A nanobody on a helical target from Deinococcus: reading the interface one trial at a time

The target is a DUF1844 domain-containing protein from Deinococcus. The binder covers a mostly helical surface. One stretch runs from Gln11 through Leu14, Ser15 and Glu18 to Met21. Another runs from Phe65 and Asp69 through Ser73, Ala74 and Val77 to Asp80 and Tyr81, with Gln84 and Phe85 beyond. A short loop at Phe24 and Ser25 adds an edge. The surface is therefore mixed: greasy patches, with acidic residues at Glu18, Asp69 and Asp80.

The binder is a nanobody, which meets the target mainly through its three variable loops, CDR1, CDR2 and CDR3. Residues are numbered sequentially along each chain. Nothing here was tested in a laboratory: the structures and the effects on binding are all model predictions.

Target sequence: MPNADFVGLVQSLLSTAEGAMGEFSPVHHRVQNDGLARDRAKKTVESSLRLLIMLQEKTRGNLDFTESDILSSAIQVVRDYHHQFEA

Starting binder sequence: EVQLQASGGGFVQPGGSLRLSCAASGYTYGIFVVGWFRQAPGKEREFVSAITTYDPPKTYYADSVKGRFTISRDNSKNTVYLQMNSLRAEDTATYYCAPVRRSSFGFRVVSPDYWGQGTQVTVSS

In the starting model, the binder's Phe32 (CDR1) rests on Leu14, Ser73, Ala74 and Val77, while Tyr27 and Tyr29 lie nearby. In CDR3, Arg108 forms a salt bridge with Asp80. Each trial below changes the best design so far.

1. Had the designers chosen aspartate 55 to leucine, in CDR2, would the binder have held onto the target more firmly? No, about as firmly as before, by prediction, so Asp55 stays. Asp55 has no steady contact with the target, and Leu55 only grazes Gln11. Tyr54 next door gains a contact with Glu18. A greasy side chain probably adds little where it meets so little of the target.

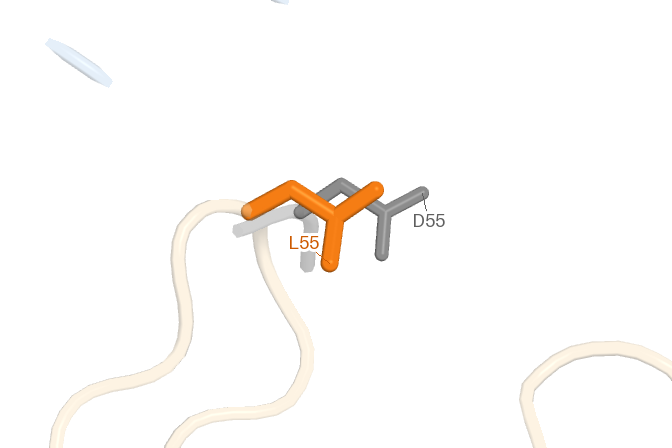
Aspartate 55 to leucine, with the old side chain in gray and the new one in orange; no target residue, which would be blue, is close enough to be drawn. Each close-up shows one of several predicted models, with close polar atoms joined by dashes; a bond that most other predictions lack is treated as absent in the text.

2. Evaluate serine 104 to glutamine, in CDR3: better binder, worse binder, or equivalent? Equivalent, the model predicts, and Ser104 stays. Ser104 touches Phe24, and its backbone hydrogen-bonds to Gln84. Gln104 keeps the backbone bond but loses the contact with Phe24. The longer polar side chain finds no new partner, which may be why nothing is gained.

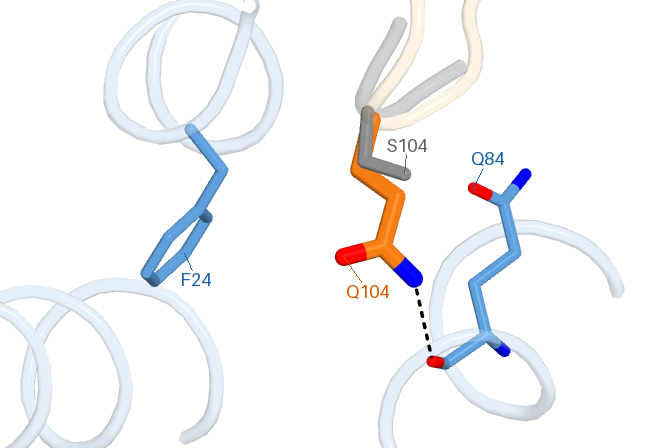
Serine 104 to glutamine, beside the target's Phe24 and Gln84.

3. Categorise serine 103 to threonine, in CDR3: affinity-enhancing, affinity-reducing, or affinity-neutral. Affinity-enhancing, by prediction, and Thr103 is carried forward. Ser103 makes only marginal contact with Met21 and Gln84, whereas Thr103 settles against Gln84. Threonine's extra methyl group plausibly supplies that added contact.

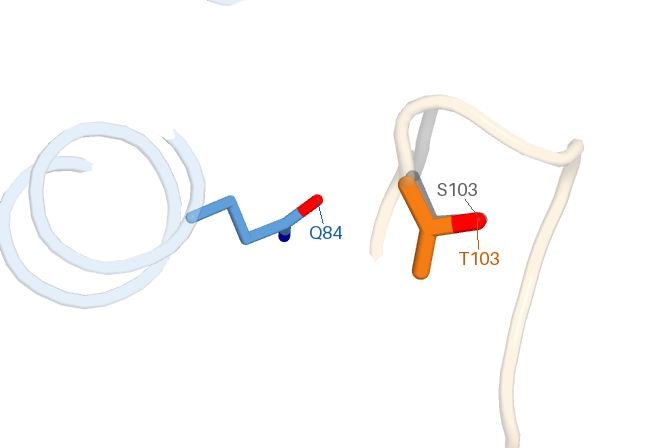
Serine 103 to threonine, beside the target's Gln84.

4. Is this binder improved by arginine 108 to lysine, in CDR3? It appears not; binding is predicted to worsen, and Arg108 stays. Arg108 forms a salt bridge with Asp80, but Lys108 has no steady contact with the target. Both side chains are positively charged, so charge alone seems not to be enough here.

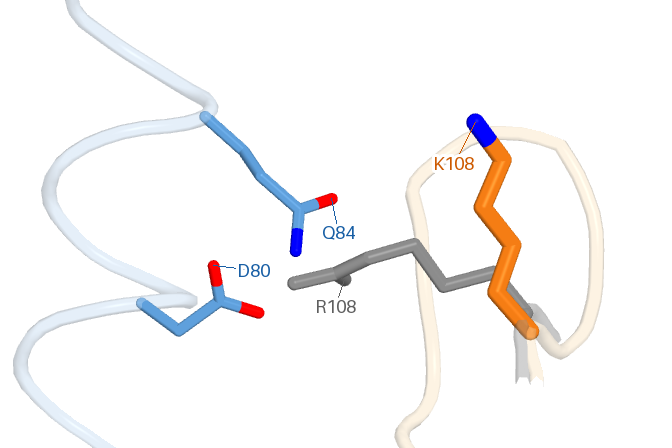
Arginine 108 to lysine, beside the target's Asp80 and Gln84.

5. Would the binder hold on more firmly with serine 104 to phenylalanine, at the CDR3 position already tried as glutamine? Yes, more firmly, the model predicts, and Phe104 joins the best design so far. Ser104 touches only Phe24, with a backbone hydrogen bond to Gln84. Phe104 keeps both and also reaches Met21, Gln84 and Phe85 with its side chain. A large aromatic ring probably suits this largely greasy patch.

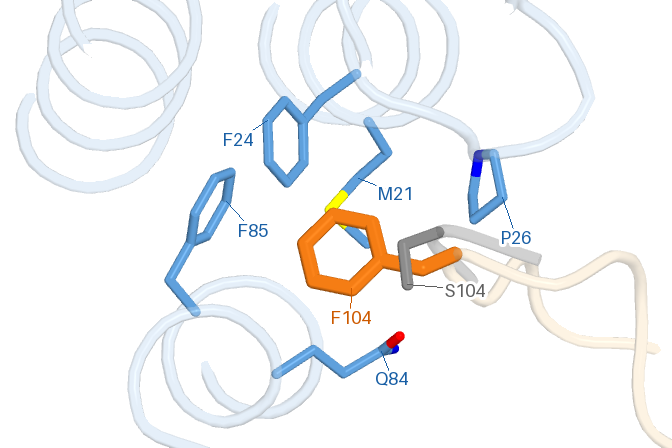
Serine 104 to phenylalanine, among the target's Met21, Phe24, Pro26, Gln84 and Phe85.

6. Evaluate glycine 30 to proline, in CDR1, together with arginine 101 to aspartate, in CDR3: better binder, worse binder, or equivalent? Worse binder, and by a large margin in the prediction; neither mutation is kept. Pro30 actually gains contact with Asp69, Ile70 and Ser73. Arg101, however, lies against Val77, Asp80 and Tyr81, and Asp101 keeps only a slight touch on Val77. Tyr27 also loses its hydrogen bond and its packing with Asp69, and Tyr29 its contact with Thr66. Placing a negative charge near Asp80 is a likely problem, but the pair cannot show how much each mutation contributes.

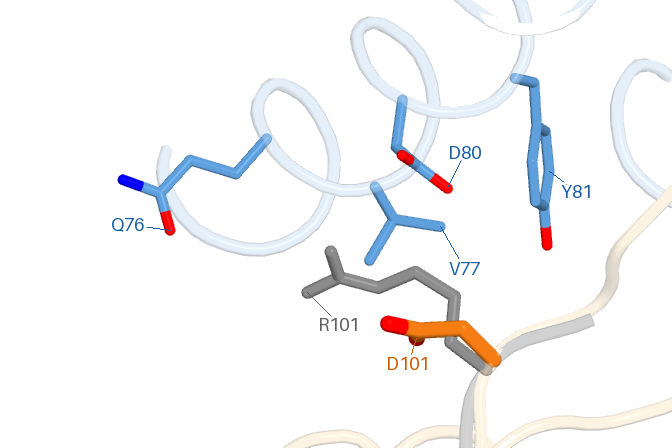
Arginine 101 to aspartate, near the target's Gln76, Val77, Asp80 and Tyr81.

7. Categorise phenylalanine 104 to threonine, in CDR3: affinity-enhancing, affinity-reducing, or affinity-neutral. Affinity-reducing, by prediction, so Phe104 stays. Phe104 spans Met21, Phe24, Gln84 and Phe85, and its backbone bonds to Gln84. Thr104 keeps only Phe24. Arg101 gains a salt bridge with Asp80, which evidently does not make up the difference. The smaller side chain probably covers too little of the patch.

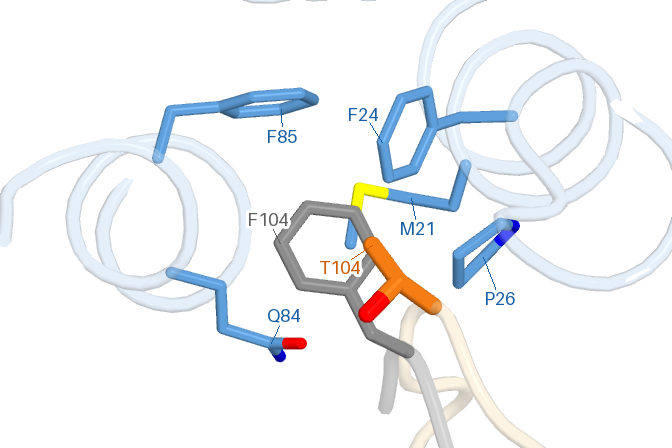
Phenylalanine 104 to threonine, among the target's Met21, Phe24, Pro26, Gln84 and Phe85.

8. Is this binder improved by phenylalanine 32 to tyrosine, in CDR1? It appears not; binding is predicted to worsen, and Phe32 stays. The contacts do not readily explain this. Tyr32 still lies against Leu14, Ser73, Ala74 and Val77, and its side chain adds a hydrogen bond to the backbone of Ile70. Elsewhere, Arg102 loses its packing on Glu18. Perhaps the extra polar hydroxyl is costly in a mainly greasy setting.

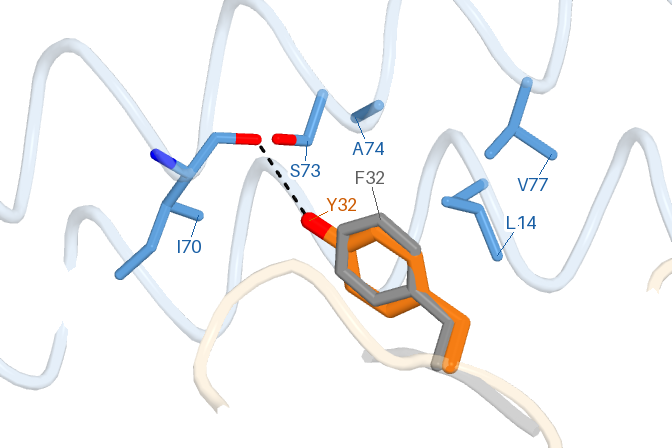
Phenylalanine 32 to tyrosine, among the target's Leu14, Ile70, Ser73, Ala74 and Val77.

9. Had the designers chosen phenylalanine 104 to arginine, in CDR3, would the binder have held onto the target more firmly? No, less firmly, according to the model, and Phe104 stays. Arg104 keeps Phe24 but loses the side-chain contacts with Met21, Gln84 and Phe85. Its backbone bonds to Ser25 as well as Gln84, and Arg101 gains a salt bridge with Asp80, while Arg102 loses its backbone bond to Gln84. A charged side chain is probably a poor substitute for an aromatic ring on this patch.

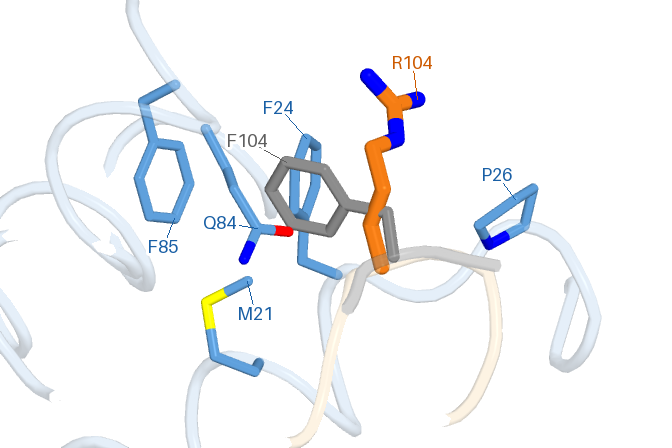
Phenylalanine 104 to arginine, among the target's Met21, Phe24, Pro26, Gln84 and Phe85.

10. Evaluate lysine 58 to tryptophan, in CDR2: better binder, worse binder, or equivalent? Worse binder, by prediction, so Lys58 stays. Lys58 forms a salt bridge with Glu18 and hydrogen-bonds to both the side chain and the backbone of Ser15. Trp58 keeps one bond to Ser15 and lies against Glu18 and Gly19. Arg102 also loses its packing on Glu18. The likely cost is the positive charge that had paired with Glu18.

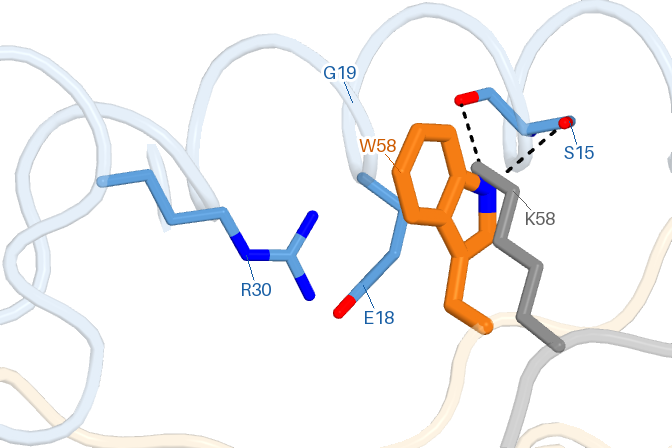
Lysine 58 to tryptophan, near the target's Ser15, Glu18, Gly19 and Arg30.

11. Categorise aspartate 55 to arginine, in CDR2, combined with arginine 102 to glutamate, in CDR3: affinity-enhancing, affinity-reducing, or affinity-neutral. Affinity-reducing, and strongly so in the prediction; both mutations are dropped. Position 55 has no steady contact before or after. Arg102 forms a salt bridge with Glu18, touches Met21 and Tyr81, and bonds to Gln84 through its backbone. Glu102 instead sets a second negative charge near Glu18, though it touches Met21 and Ser25 and hydrogen-bonds to His28. Lys58 also loses a bond to Ser15, while Phe47 gains contact with Val27. Repulsion at Glu18 is a reasonable suspect, but the two mutations were not separated.

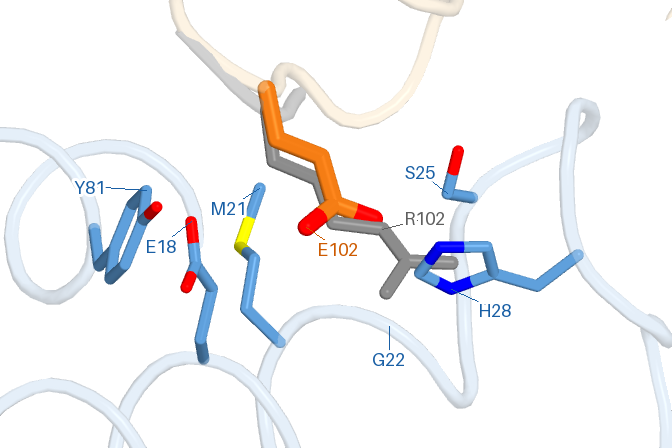
Arginine 102 to glutamate, among the target's Glu18, Met21, Gly22, Ser25, His28 and Tyr81.

12. Is this binder improved by phenylalanine 32 to histidine, in CDR1? It appears not; binding is predicted to worsen greatly, and Phe32 stays. His32 keeps Leu14 and Ser73 and adds a hydrogen bond to Ser73, but it loses Ala74 and Val77. Tyr29 also loses Ile70. Histidine is aromatic but more polar, which probably suits this greasy site poorly.

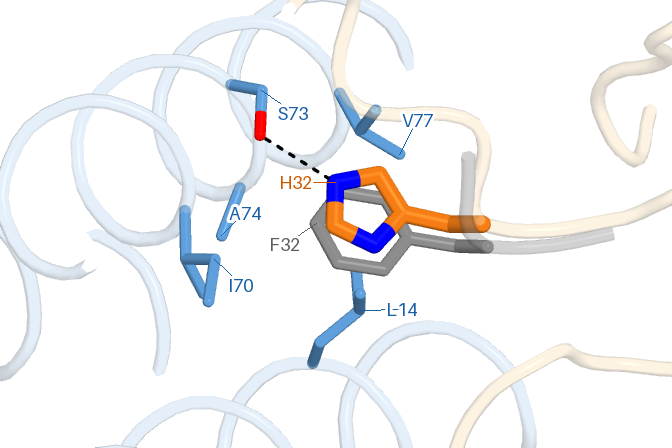
Phenylalanine 32 to histidine, among the target's Leu14, Ile70, Ser73, Ala74 and Val77.

13. Would glycine 30 to threonine, in CDR1, together with phenylalanine 105 to aspartate, in CDR3, make the binder hold on more firmly? Yes, more firmly, the model predicts, and both mutations are carried forward. Gly30 only grazes Asp69 and Ser73, while Thr30 rests on Asp69, Ile70 and Ser73. Phe105 lies against Pro26, and Asp105 barely reaches it. The new side chain at position 30 may help, but the pair leaves the credit undivided.

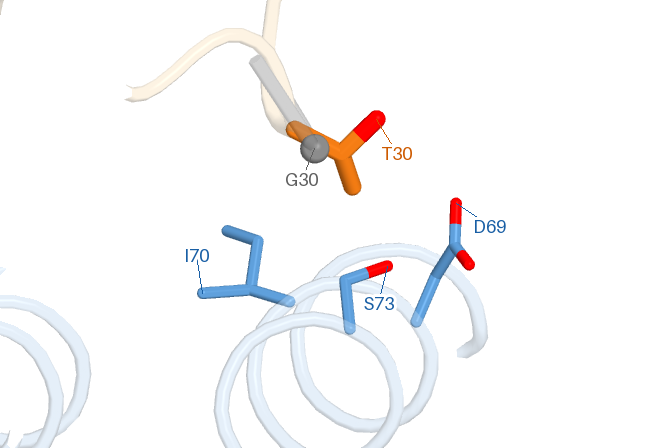
Glycine 30 to threonine, beside the target's Asp69, Ile70 and Ser73.

14. Evaluate phenylalanine 32 to alanine, in CDR1, together with tyrosine 54 to serine, in CDR2: better binder, worse binder, or equivalent? Worse binder, by a wide margin in the prediction, and neither is kept. Ala32 loses every steady contact of Phe32. Tyr54 rests on Gln11, Leu14 and Ser15, but Ser54 only brushes Ser15. Lys58 loses its salt bridge with Glu18 and a bond to Ser15, and Tyr60 its hydrogen bond to Glu18. Two large aromatic side chains shrink at once, a likely cause that cannot be divided between them.

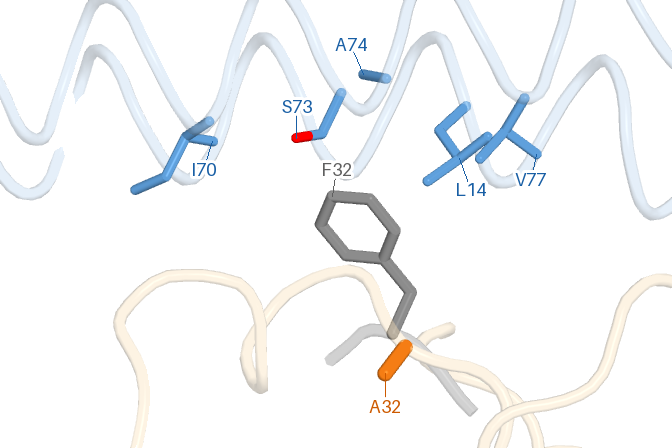
Phenylalanine 32 to alanine, among the target's Leu14, Ile70, Ser73, Ala74 and Val77.

15. Categorise tyrosine 27 to tryptophan, in CDR1, combined with arginine 102 to tyrosine, in CDR3: affinity-enhancing, affinity-reducing, or affinity-neutral. Affinity-neutral, by prediction, so the best design so far is unchanged. Trp27 loses both the hydrogen bond and the packing that Tyr27 makes with Asp69. Tyr102 gives up the salt bridge with Glu18 but still touches Glu18, Met21 and Tyr81, and adds Gly22. Lys58 loses its bonds to Ser15 and Glu18, while Tyr54 gains a hydrogen bond to Glu18. Gains and losses may roughly cancel.

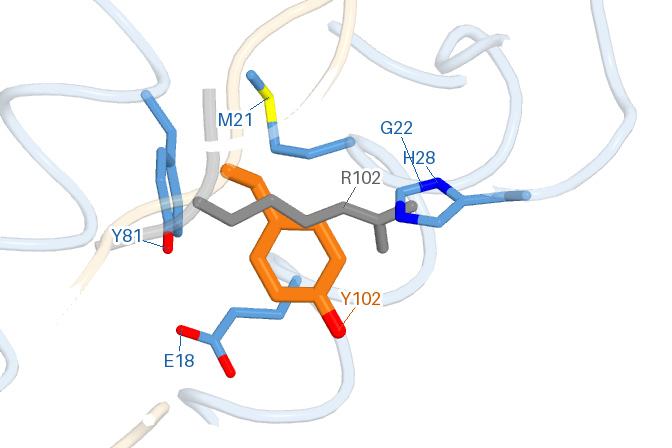
Arginine 102 to tyrosine, among the target's Glu18, Met21, Gly22, His28 and Tyr81.

16. Is this binder improved by phenylalanine 32 to proline, in CDR1? It appears not; binding is predicted to worsen, and Phe32 stays. Pro32 touches only Leu14, losing Ser73, Ala74 and Val77. Tyr54 gains a hydrogen bond to Glu18, yet Tyr27 loses its packing on Asp69. Proline is smaller and lacks an aromatic ring, so it probably fills this site poorly.

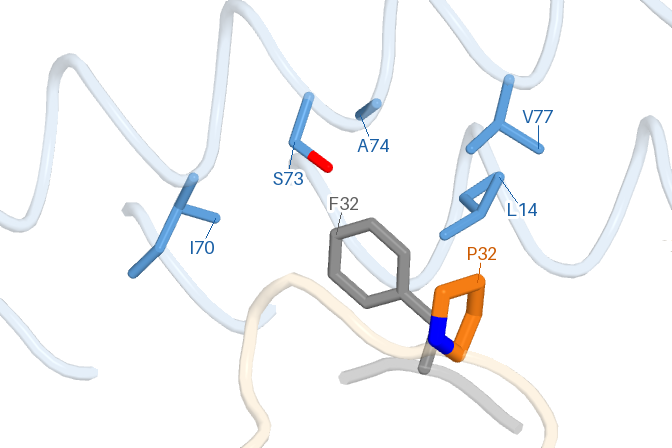
Phenylalanine 32 to proline, among the target's Leu14, Ile70, Ser73, Ala74 and Val77.

The overall best is the design from trial 13, carrying threonine 30, threonine 103, phenylalanine 104 and aspartate 105. It is predicted to bind far better than the starting design, though whether it truly binds is unknown.

Final binder sequence: EVQLQASGGGFVQPGGSLRLSCAASGYTYTIFVVGWFRQAPGKEREFVSAITTYDPPKTYYADSVKGRFTISRDNSKNTVYLQMNSLRAEDTATYYCAPVRRTFDGFRVVSPDYWGQGTQVTVSS

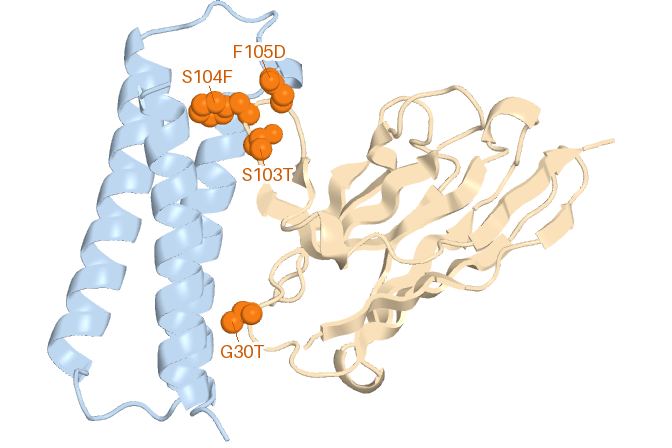
The whole final complex, with the target in pale blue, the binder in pale orange, and the side chains that differ from the start as orange spheres.

What does this target want from a binder? The predictions favor a large, nonpolar aromatic at position 32, against Leu14, Ser73, Ala74 and Val77. Tyrosine, histidine and proline each do worse there alone, and alanine does worse as part of a pair. They also favor phenylalanine at 104, spread over Met21, Phe24, Gln84 and Phe85. Serine, threonine and arginine all rank below it, and glutamine merely matched serine.

Around these greasy contacts, the predictions favor positive charge facing the target's acids: arginine at 108 for Asp80, where lysine falls short, and lysine at 58 for Glu18. Arginine at 102 also pairs with Glu18, but tyrosine was tolerated there alongside a change at 27, so that charge may not be essential. Negative charge at 101 or 102 is best avoided, with some doubt, since each was tried only in a pair that did far worse.

Small additions can help too. Threonine at 103 is favored on its own, while threonine at 30 is favored only together with aspartate at 105. Position 55 offers little: leucine there changes nothing. Finally, a new hydrogen bond is no guarantee of gain, as tyrosine and histidine at 32 both suggest.